# Designing a nanobody against an oak SHSP domain-containing protein

Target, an SHSP domain-containing protein from Quercus: MAMENVRRRGIGGRAPSRNHIVEEFVPYSGWTEDVNGRYLLIDLPGFKKEDIKLSIDGSGNMTATGQRQVNEDKMVYFDQSFKLPEKSDADKISGRFEGEILYVTVPKQAVKENVSD

Starting nanobody (VHH), numbered sequentially along its chain: QVQLQESGGGLVQAGGSLRLSCAASGTIYSIKLAGWYRQAPGKEREFVATIVRFGLADYADSVKGRFTISRDNAKNTVYLQMNSLKPEDTAVYYCAVVAALSPGSRRRRQYWGQGTQVTVSS

Here is the predicted structure of the unmutated complex.
Amino acid sequence: MAMENVRRRGIGGRAPSRNHIVEEFVPYSGWTEDVNGRYLLIDLPGFKKEDIKLSIDGSGNMTATGQRQVNEDKMVYFDQSFKLPEKSDADKISGRFEGEILYVTVPKQAVKENVSD
Amino acid sequence: QVQLQESGGGLVQAGGSLRLSCAASGTIYSIKLAGWYRQAPGKEREFVATIVRFGLADYADSVKGRFTISRDNAKNTVYLQMNSLKPEDTAVYYCAVVAALSPGSRRRRQYWGQGTQVTVSS
Repeated sequence: MAMENVRRRGIGGRAPSRNHIVEEFVPYSGWTEDVNGRYLLIDLPGFKKEDIKLSIDGSGNMTATGQRQVNEDKMVYFDQSFKLPEKSDADKISGRFEGEILYVTVPKQAVKENVSD
Repeated sequence: QVQLQESGGGLVQAGGSLRLSCAASGTIYSIKLAGWYRQAPGKEREFVATIVRFGLADYADSVKGRFTISRDNAKNTVYLQMNSLKPEDTAVYYCAVVAALSPGSRRRRQYWGQGTQVTVSS
């Protein structure tokens, strides 16, 4: 098998495989807002909590990534980045996964009249 | 032109360890998904491990707890640490990536390495 793969292509292994289909999934998502913060909802049908990672970088970008096996022959992944809204408290961002929806809470920066250090 | 350069394969005794590397070169904006696959003689290519951009990994049941996939995004390099190797791990191991070549493009390109032989003797 390795010799045929090398001979047939001669470059970098382009052989298709019935058992290794990989597809990008682009989830529906949307923002909502209330007086306390903004909320990003990401619809992830078929994913489990352990399939998902949320990362925040130091420049105000937030990325949701994940992958899962659809069946024995097919895997899907997603990789979606979001710009944080203005005046977001990036240190307090949290995520909750329920009902196959990732709820990302992005609190607004604190107003001094209601919070004191 | 994107090229994948695999290294680290070879012959090892059962119970031993190997570390495979796969360096991607060329014009790449980001590697969205990277993985390792293997093919033993007379068998179909099978999934070993995949890793998304920020480190979440998935593994075939046959390698869980023994193999660890990782990546260095700054070097566009993917690794497979293989511990507690068994004769049934003998195969050609292929690196594969799904990459975006430019910012803002929804176009994805899939690239495969040429494979590196891993042989585990009893």

Every structure and binding outcome here is computed, and none comes from a measurement.

## The CDR1 and CDR2 loops

Q: What happens when the binder takes L33Y in CDR1 and L56I in CDR2?

A: The predicted effect is negative. Neither the starting design nor this variant settles into a reliable pose, so contacts cannot explain the result, and the two substitutions cannot be judged separately. The starting design remains the reference, the best design so far.

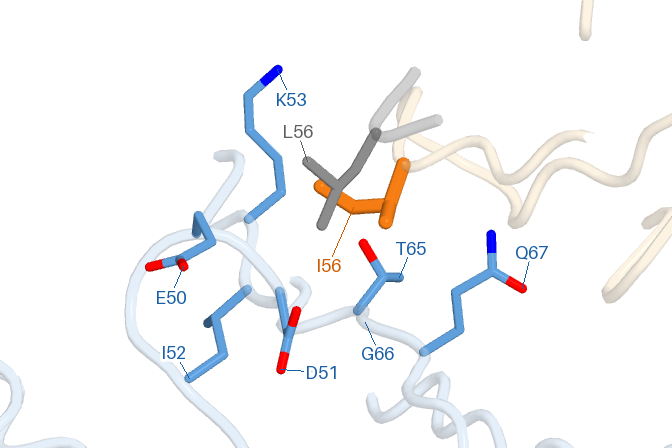
Binder L56I is shown near target D51, K53, T65 and Q67, with the old side chain gray, the new one orange and target residues blue. Dashes in these pictures mark polar contacts in a single prediction; a bond that most other predictions lack is treated as absent in the text.

Q: How does A57F in CDR2 fare?

A: Predicted binding is weaker, and the reference stands. A methyl group gives way to a large aromatic ring, but the binder's placement is still too uncertain to show why that hurts.

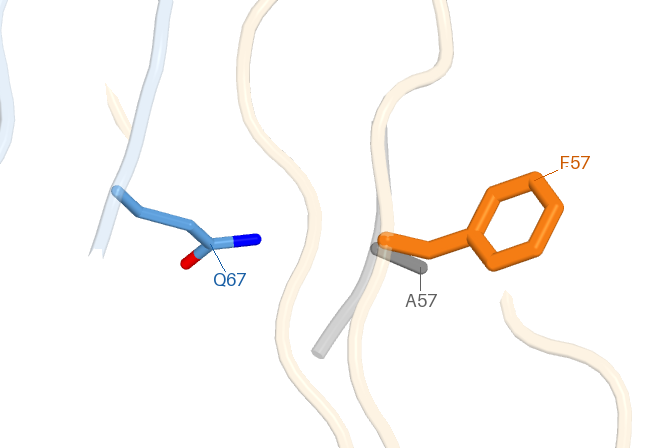
Binder A57F is shown with target Q67.

Q: What does F54Y in CDR2 do?

A: Predicted binding is essentially unchanged. Adding a hydroxyl to the ring leaves the pose unresolved, and the reference keeps F54.

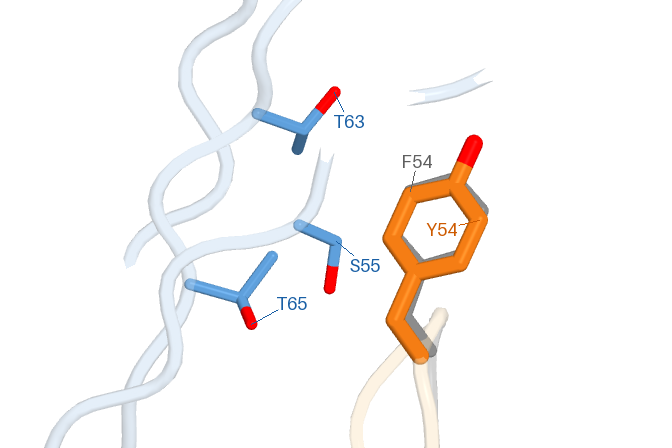
Binder F54Y appears with target S55, T63 and T65.

Q: What follows from R53D in CDR2?

A: The predicted effect is negative, so R53 stays. The substitution shortens the side chain and reverses its charge, though without a dependable pose no particular contact can be blamed.

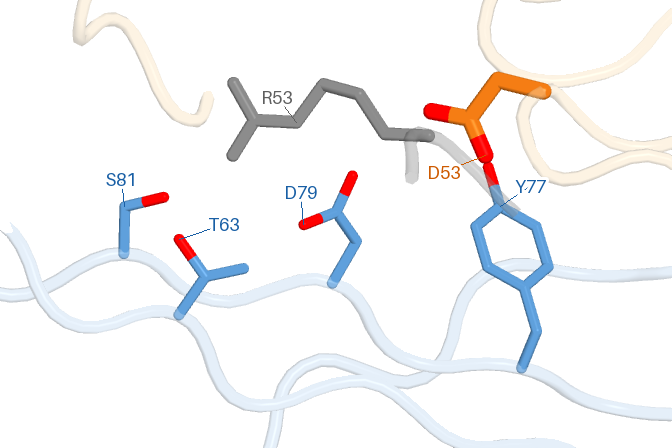
Binder R53D is drawn with target T63, Y77, D79 and S81.

Q: How does L56N in CDR2 compare?

A: Predicted binding is much stronger, and this variant becomes the reference. A well-defined pose appears, in which the N56 side chain hydrogen-bonds to the backbone of target D51 and its own backbone bonds to target Q67. Leucine is similar in size but has no polar group, so the amide probably supplies an anchor that was missing.

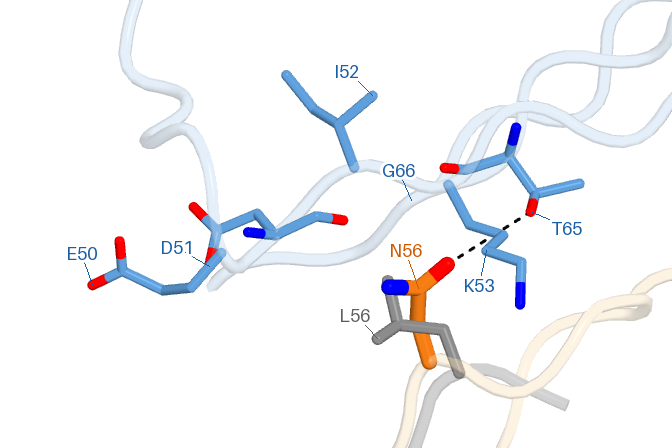
Binder L56N is shown among target D51, I52, K53, T65 and G66.

## Around target Q67 and Y77

Q: What is the effect of D58N in CDR2?

A: The modelled interface is about as good as before, and D58 is retained. Aspartate rests against target Q67. Asparagine does too, while also touching target M75 and hydrogen-bonding to target Q69, but binder L33 loses contact with M75. These changes may cancel, and the negative charge seems dispensable.

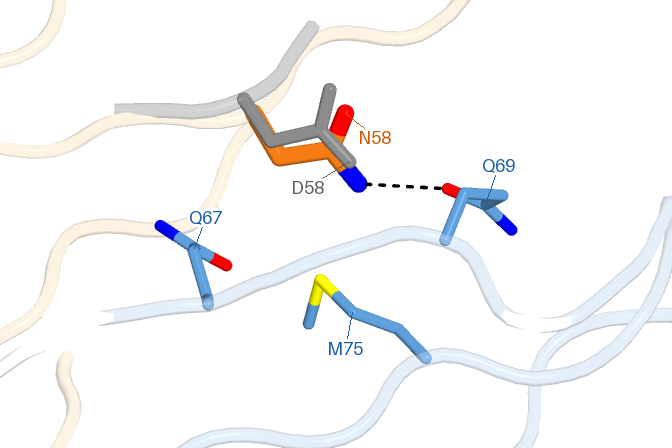
Binder D58N is shown with target Q67, Q69 and M75.

Q: What does L33M in CDR1 bring?

A: The modelled interface deteriorates, so the reference keeps L33. Leucine lies against target V22, M75 and Y77, a largely hydrophobic patch. Methionine keeps those neighbours and reaches target Q67, while binder F54 gains contact with target T65. The added contacts do not explain the decline, although a more flexible side chain may be costlier to hold in place.

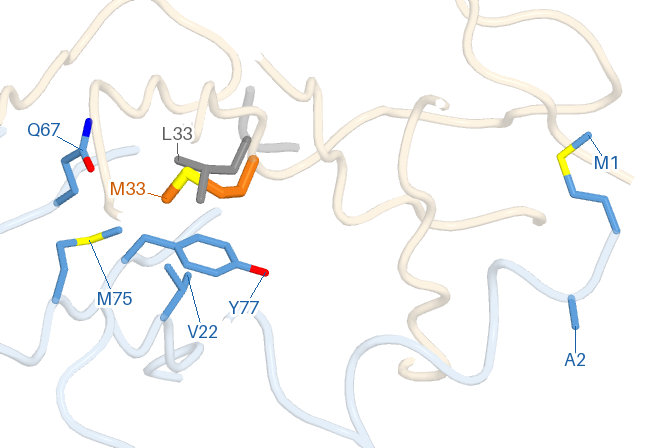
Binder L33M appears with target V22, Q67, M75 and Y77.

Q: How does I51S in CDR2 turn out?

A: Predicted binding is weaker, and I51 stays. Both side chains only graze target Q67. Elsewhere, the backbone of binder R53 gains a hydrogen bond to target T65, and binder L33 slips off target M75. Isoleucine here usually points into the nanobody's core, so a small polar replacement may leave the loop less supported.

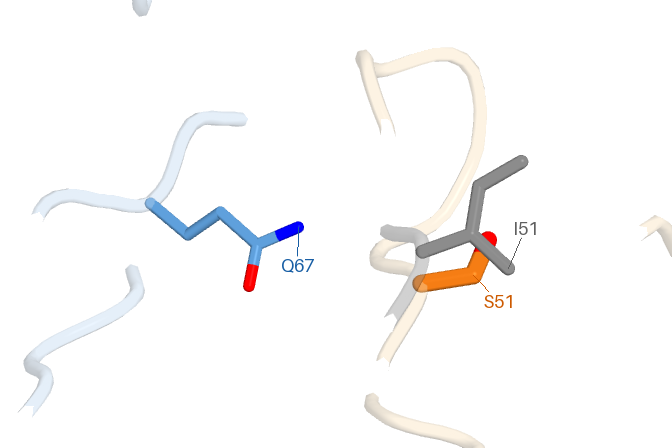
Binder I51S is drawn with target Q67.

Q: What happens with V98I and Q110E together in CDR3?

A: The predicted effect is positive, and the new reference carries both. V98 only brushes target Y77, whereas the longer I98 sits against it and against target G10 and I11. Q110 hydrogen-bonds to the backbone of target N5, while E110 instead lies against G10 and I11. Fuller packing is a plausible cause, but neither substitution can be credited alone.

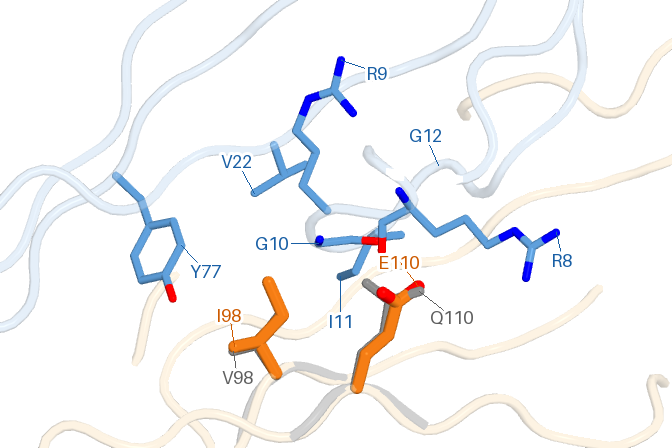
Binder V98I and Q110E are shown with target G10, I11, V22 and Y77.

Q: What do T50M and I51L in CDR2 do as a pair?

A: Predicted binding is much weaker, and both are discarded. T50 hydrogen-bonds to target Q67 through both backbone and side chain. M50 keeps the backbone bond but trades the other for packing against target V22, Q67 and M75. L51, like I51, hardly reaches Q67.

Binder V52 gains contact with target Y77, but binder K32 leaves Y77, binder R53 stops resting on target D79, and binder D58 loses a hydrogen bond to target Q69. The missing hydroxyl and added bulk at position 50 may be responsible, though I51L could contribute.

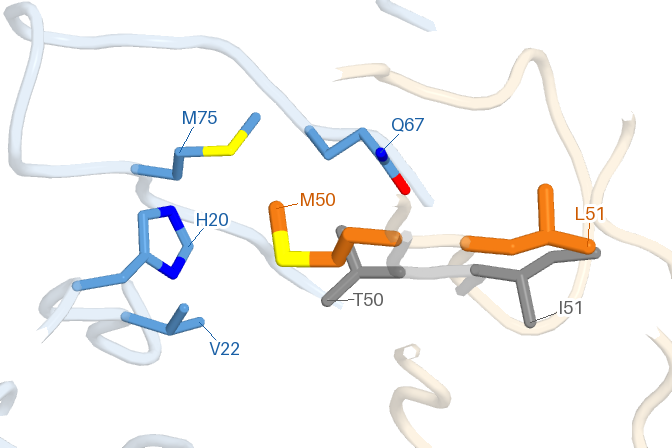
Binder T50M and I51L appear with target H20, V22, Q67 and M75.

## The target's strands and acidic side chains

Q: How does F54L in CDR2 fare?

A: The modelled interface improves, making this variant the reference. Phenylalanine touches target S55 and T63. Leucine keeps both, adds target K53, L54 and T65, and hydrogen-bonds to T65 through its backbone. Binder N56 also gains contact with target K53 and a hydrogen bond to T65. The smaller side chain probably lets the loop settle closer to these strands than an aromatic ring allows.

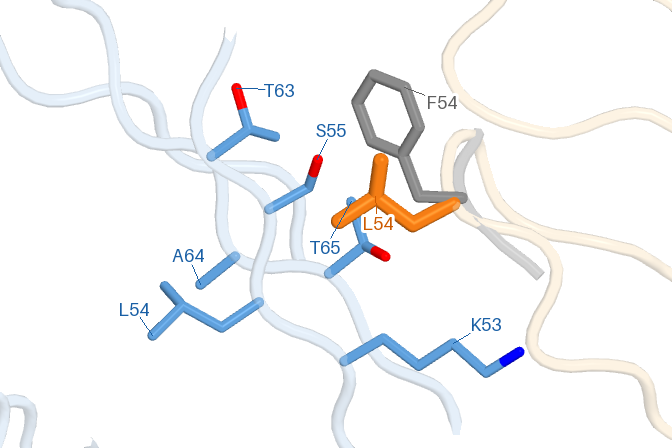
Binder F54L is shown with target K53, L54, S55, T63, A64 and T65.

Q: What results from A57L in CDR2 with I98Y in CDR3?

A: The predicted effect is strongly negative, and neither is kept. Binder position 57 makes only glancing contact with target Q67 either way. I98 touches target I11 and Y77, while Y98 retains only Y77. Both substitutions add bulk that may fit poorly, but their shares of the loss are unknown.

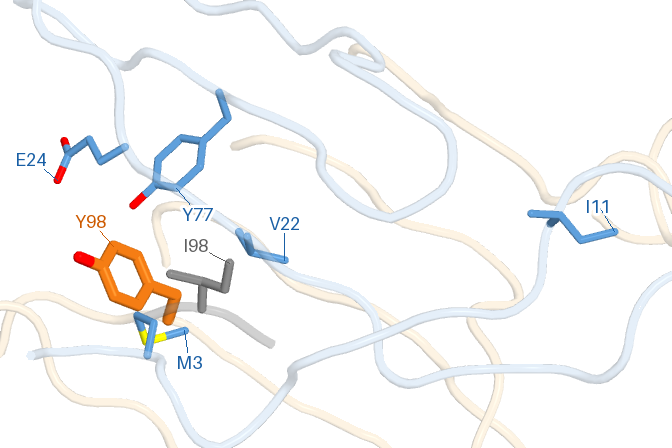
Binder I98Y is drawn with target M3, I11, V22, E24 and Y77.

Q: What about R53K in CDR2 with R108Y in CDR3?

A: Predicted binding is far weaker, so the reference holds. There, R53 lies against target D79, forms a salt bridge with it and hydrogen-bonds to target S81, while R108 forms a salt bridge with target E24. The variant has no reliable pose. Lysine keeps the charge but lacks arginine's broad hydrogen-bonding group, and tyrosine is uncharged, so either change could matter.

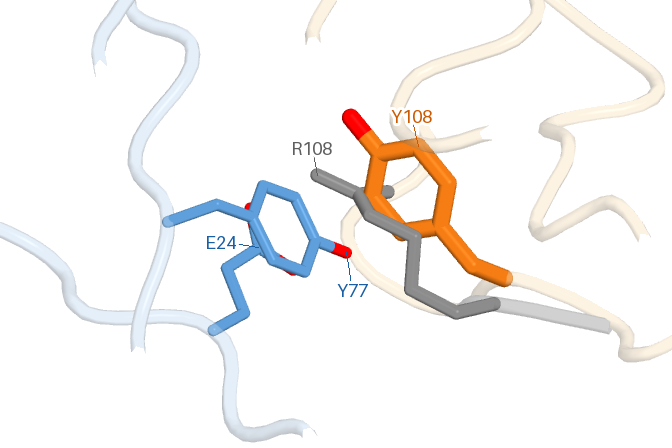
Binder R108Y is shown with target E24 and Y77, with the variant laid onto the reference's pose.

Q: How does A57H in CDR2 compare?

A: The modelled interface deteriorates, and A57 stays. Histidine, like alanine, only skims target Q67, and binder N56 gains contact with target G66, so the contacts offer no explanation. Together with A57F and the variant containing A57L, this suggests that the loop prefers a small residue here.

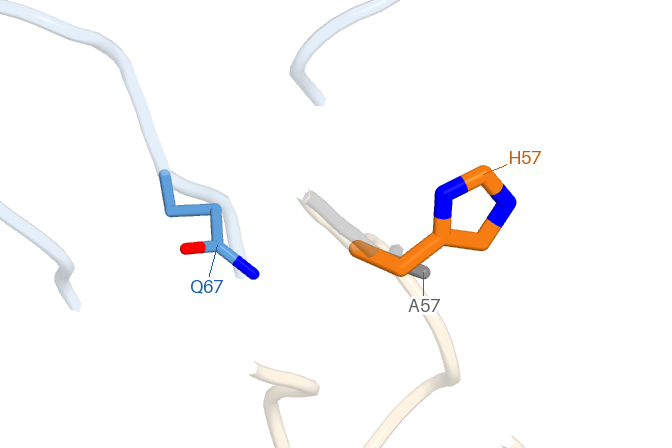
Binder A57H appears with target Q67.

Q: What does R108Q in CDR3 do?

A: The predicted effect is strongly negative, and R108 is retained. Glutamine replaces the salt bridge to target E24 with hydrogen bonds to E24 and target Y77. Binder K32 switches its salt bridge from target D79 to E24, and both K32 and binder I98 lose their packing against Y77, while binder T50 gains contact with target M75. The charge at position 108 appears to satisfy E24 and leave K32 free to pair with D79.

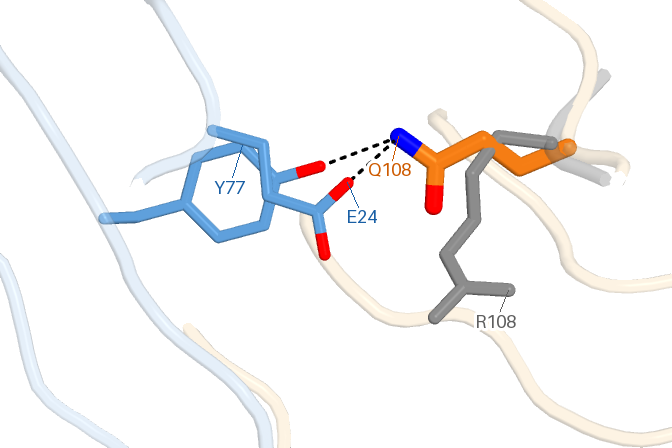
Binder R108Q is shown with target E24 and Y77.

## The strand from target T65 to Q67

Q: What follows from T50A in CDR2?

A: Predicted binding is much weaker, so T50 stays. Alanine loses threonine's side-chain and backbone hydrogen bonds to target Q67 and merely brushes target V22. The pose shifts: binder Y37 leaves target H20, and binder V52 leaves target T65. New contacts from binder Y29, K32 and L54 to target S81, D79 and Q67, respectively, do not compensate. Since the variant with methionine here also suffers, threonine's hydroxyl probably helps to position the binder.

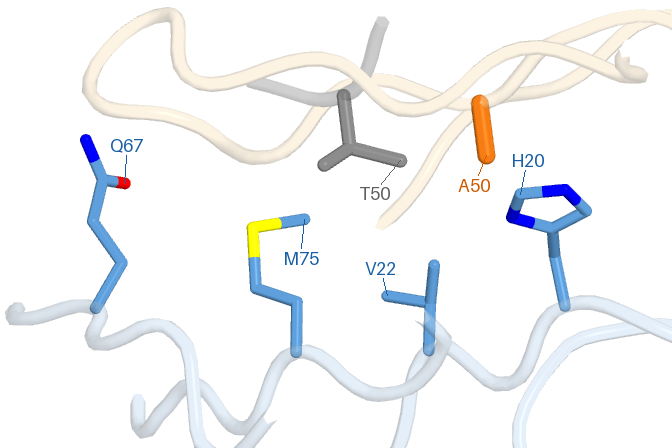
Binder T50A is drawn with target H20, V22, Q67 and M75.

Q: What is the effect of V52T in CDR2?

A: The modelled interface improves, and this variant becomes the reference. Valine rests against target T65, G66, Q67 and Y77. Threonine gives up Y77, stays against G66 and Q67, and hydrogen-bonds to T65, while binder N56 gains contact with G66. The two side chains have nearly the same shape, so the gain likely comes from placing a hydroxyl beside a polar partner.

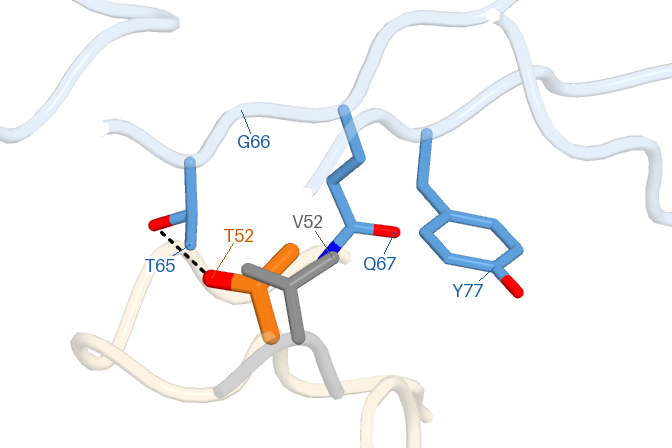
Binder V52T appears with target T65, G66, Q67 and Y77.

## What the predictions favor

The best design carries V52T, F54L, L56N, V98I and Q110E. Its modelled interface is well defined, and its predicted binding is far stronger than that of the start.

Final nanobody: QVQLQESGGGLVQAGGSLRLSCAASGTIYSIKLAGWYRQAPGKEREFVATITRLGNADYADSVKGRFTISRDNAKNTVYLQMNSLKPEDTAVYYCAVIAALSPGSRRRREYWGQGTQVTVSS

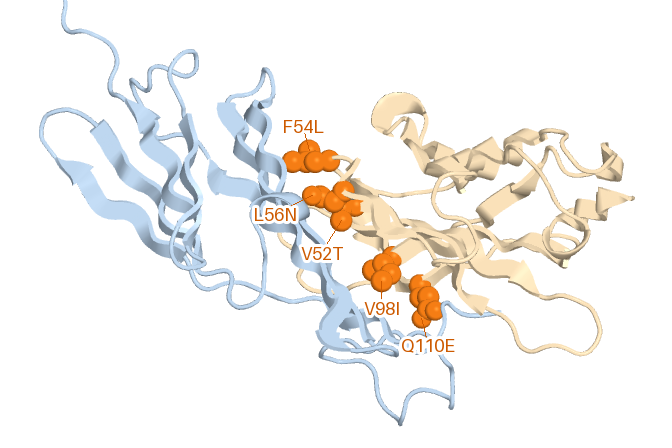
The whole final complex is shown with the target pale blue, the binder pale orange and the side chains that differ from the start as orange spheres.

The predictions favor a CDR2 that lies close along the target's strands and hydrogen-bonds to them. Compact polar side chains suit this role: binder T50 pairs with target Q67, T52 with target T65, and N56 with target T65 and the D51 backbone. Between them, binder position 54 does better with leucine than with an aromatic ring.

The target's acidic residues call for positive partners, with binder K32 and R53 at D79 and binder R108 at E24. Aliphatic side chains suit the hydrophobic patch, where binder L33 covers target M75 and Y77, and binder I98 also meets Y77, although its benefit is not separated from that of Q110E. In the binder's framework, Y37 and F47 lie against target H20, with Y37 adding a hydrogen bond.

The predictions argue against removing the hydroxyl at binder position 50, removing the positive charge at 53 or 108, enlarging A57, shrinking I51 to serine or replacing L33 with methionine. Extra contacts alone are a poor guide, since the favored designs keep their hydrogen bonds and salt bridges as they add packing.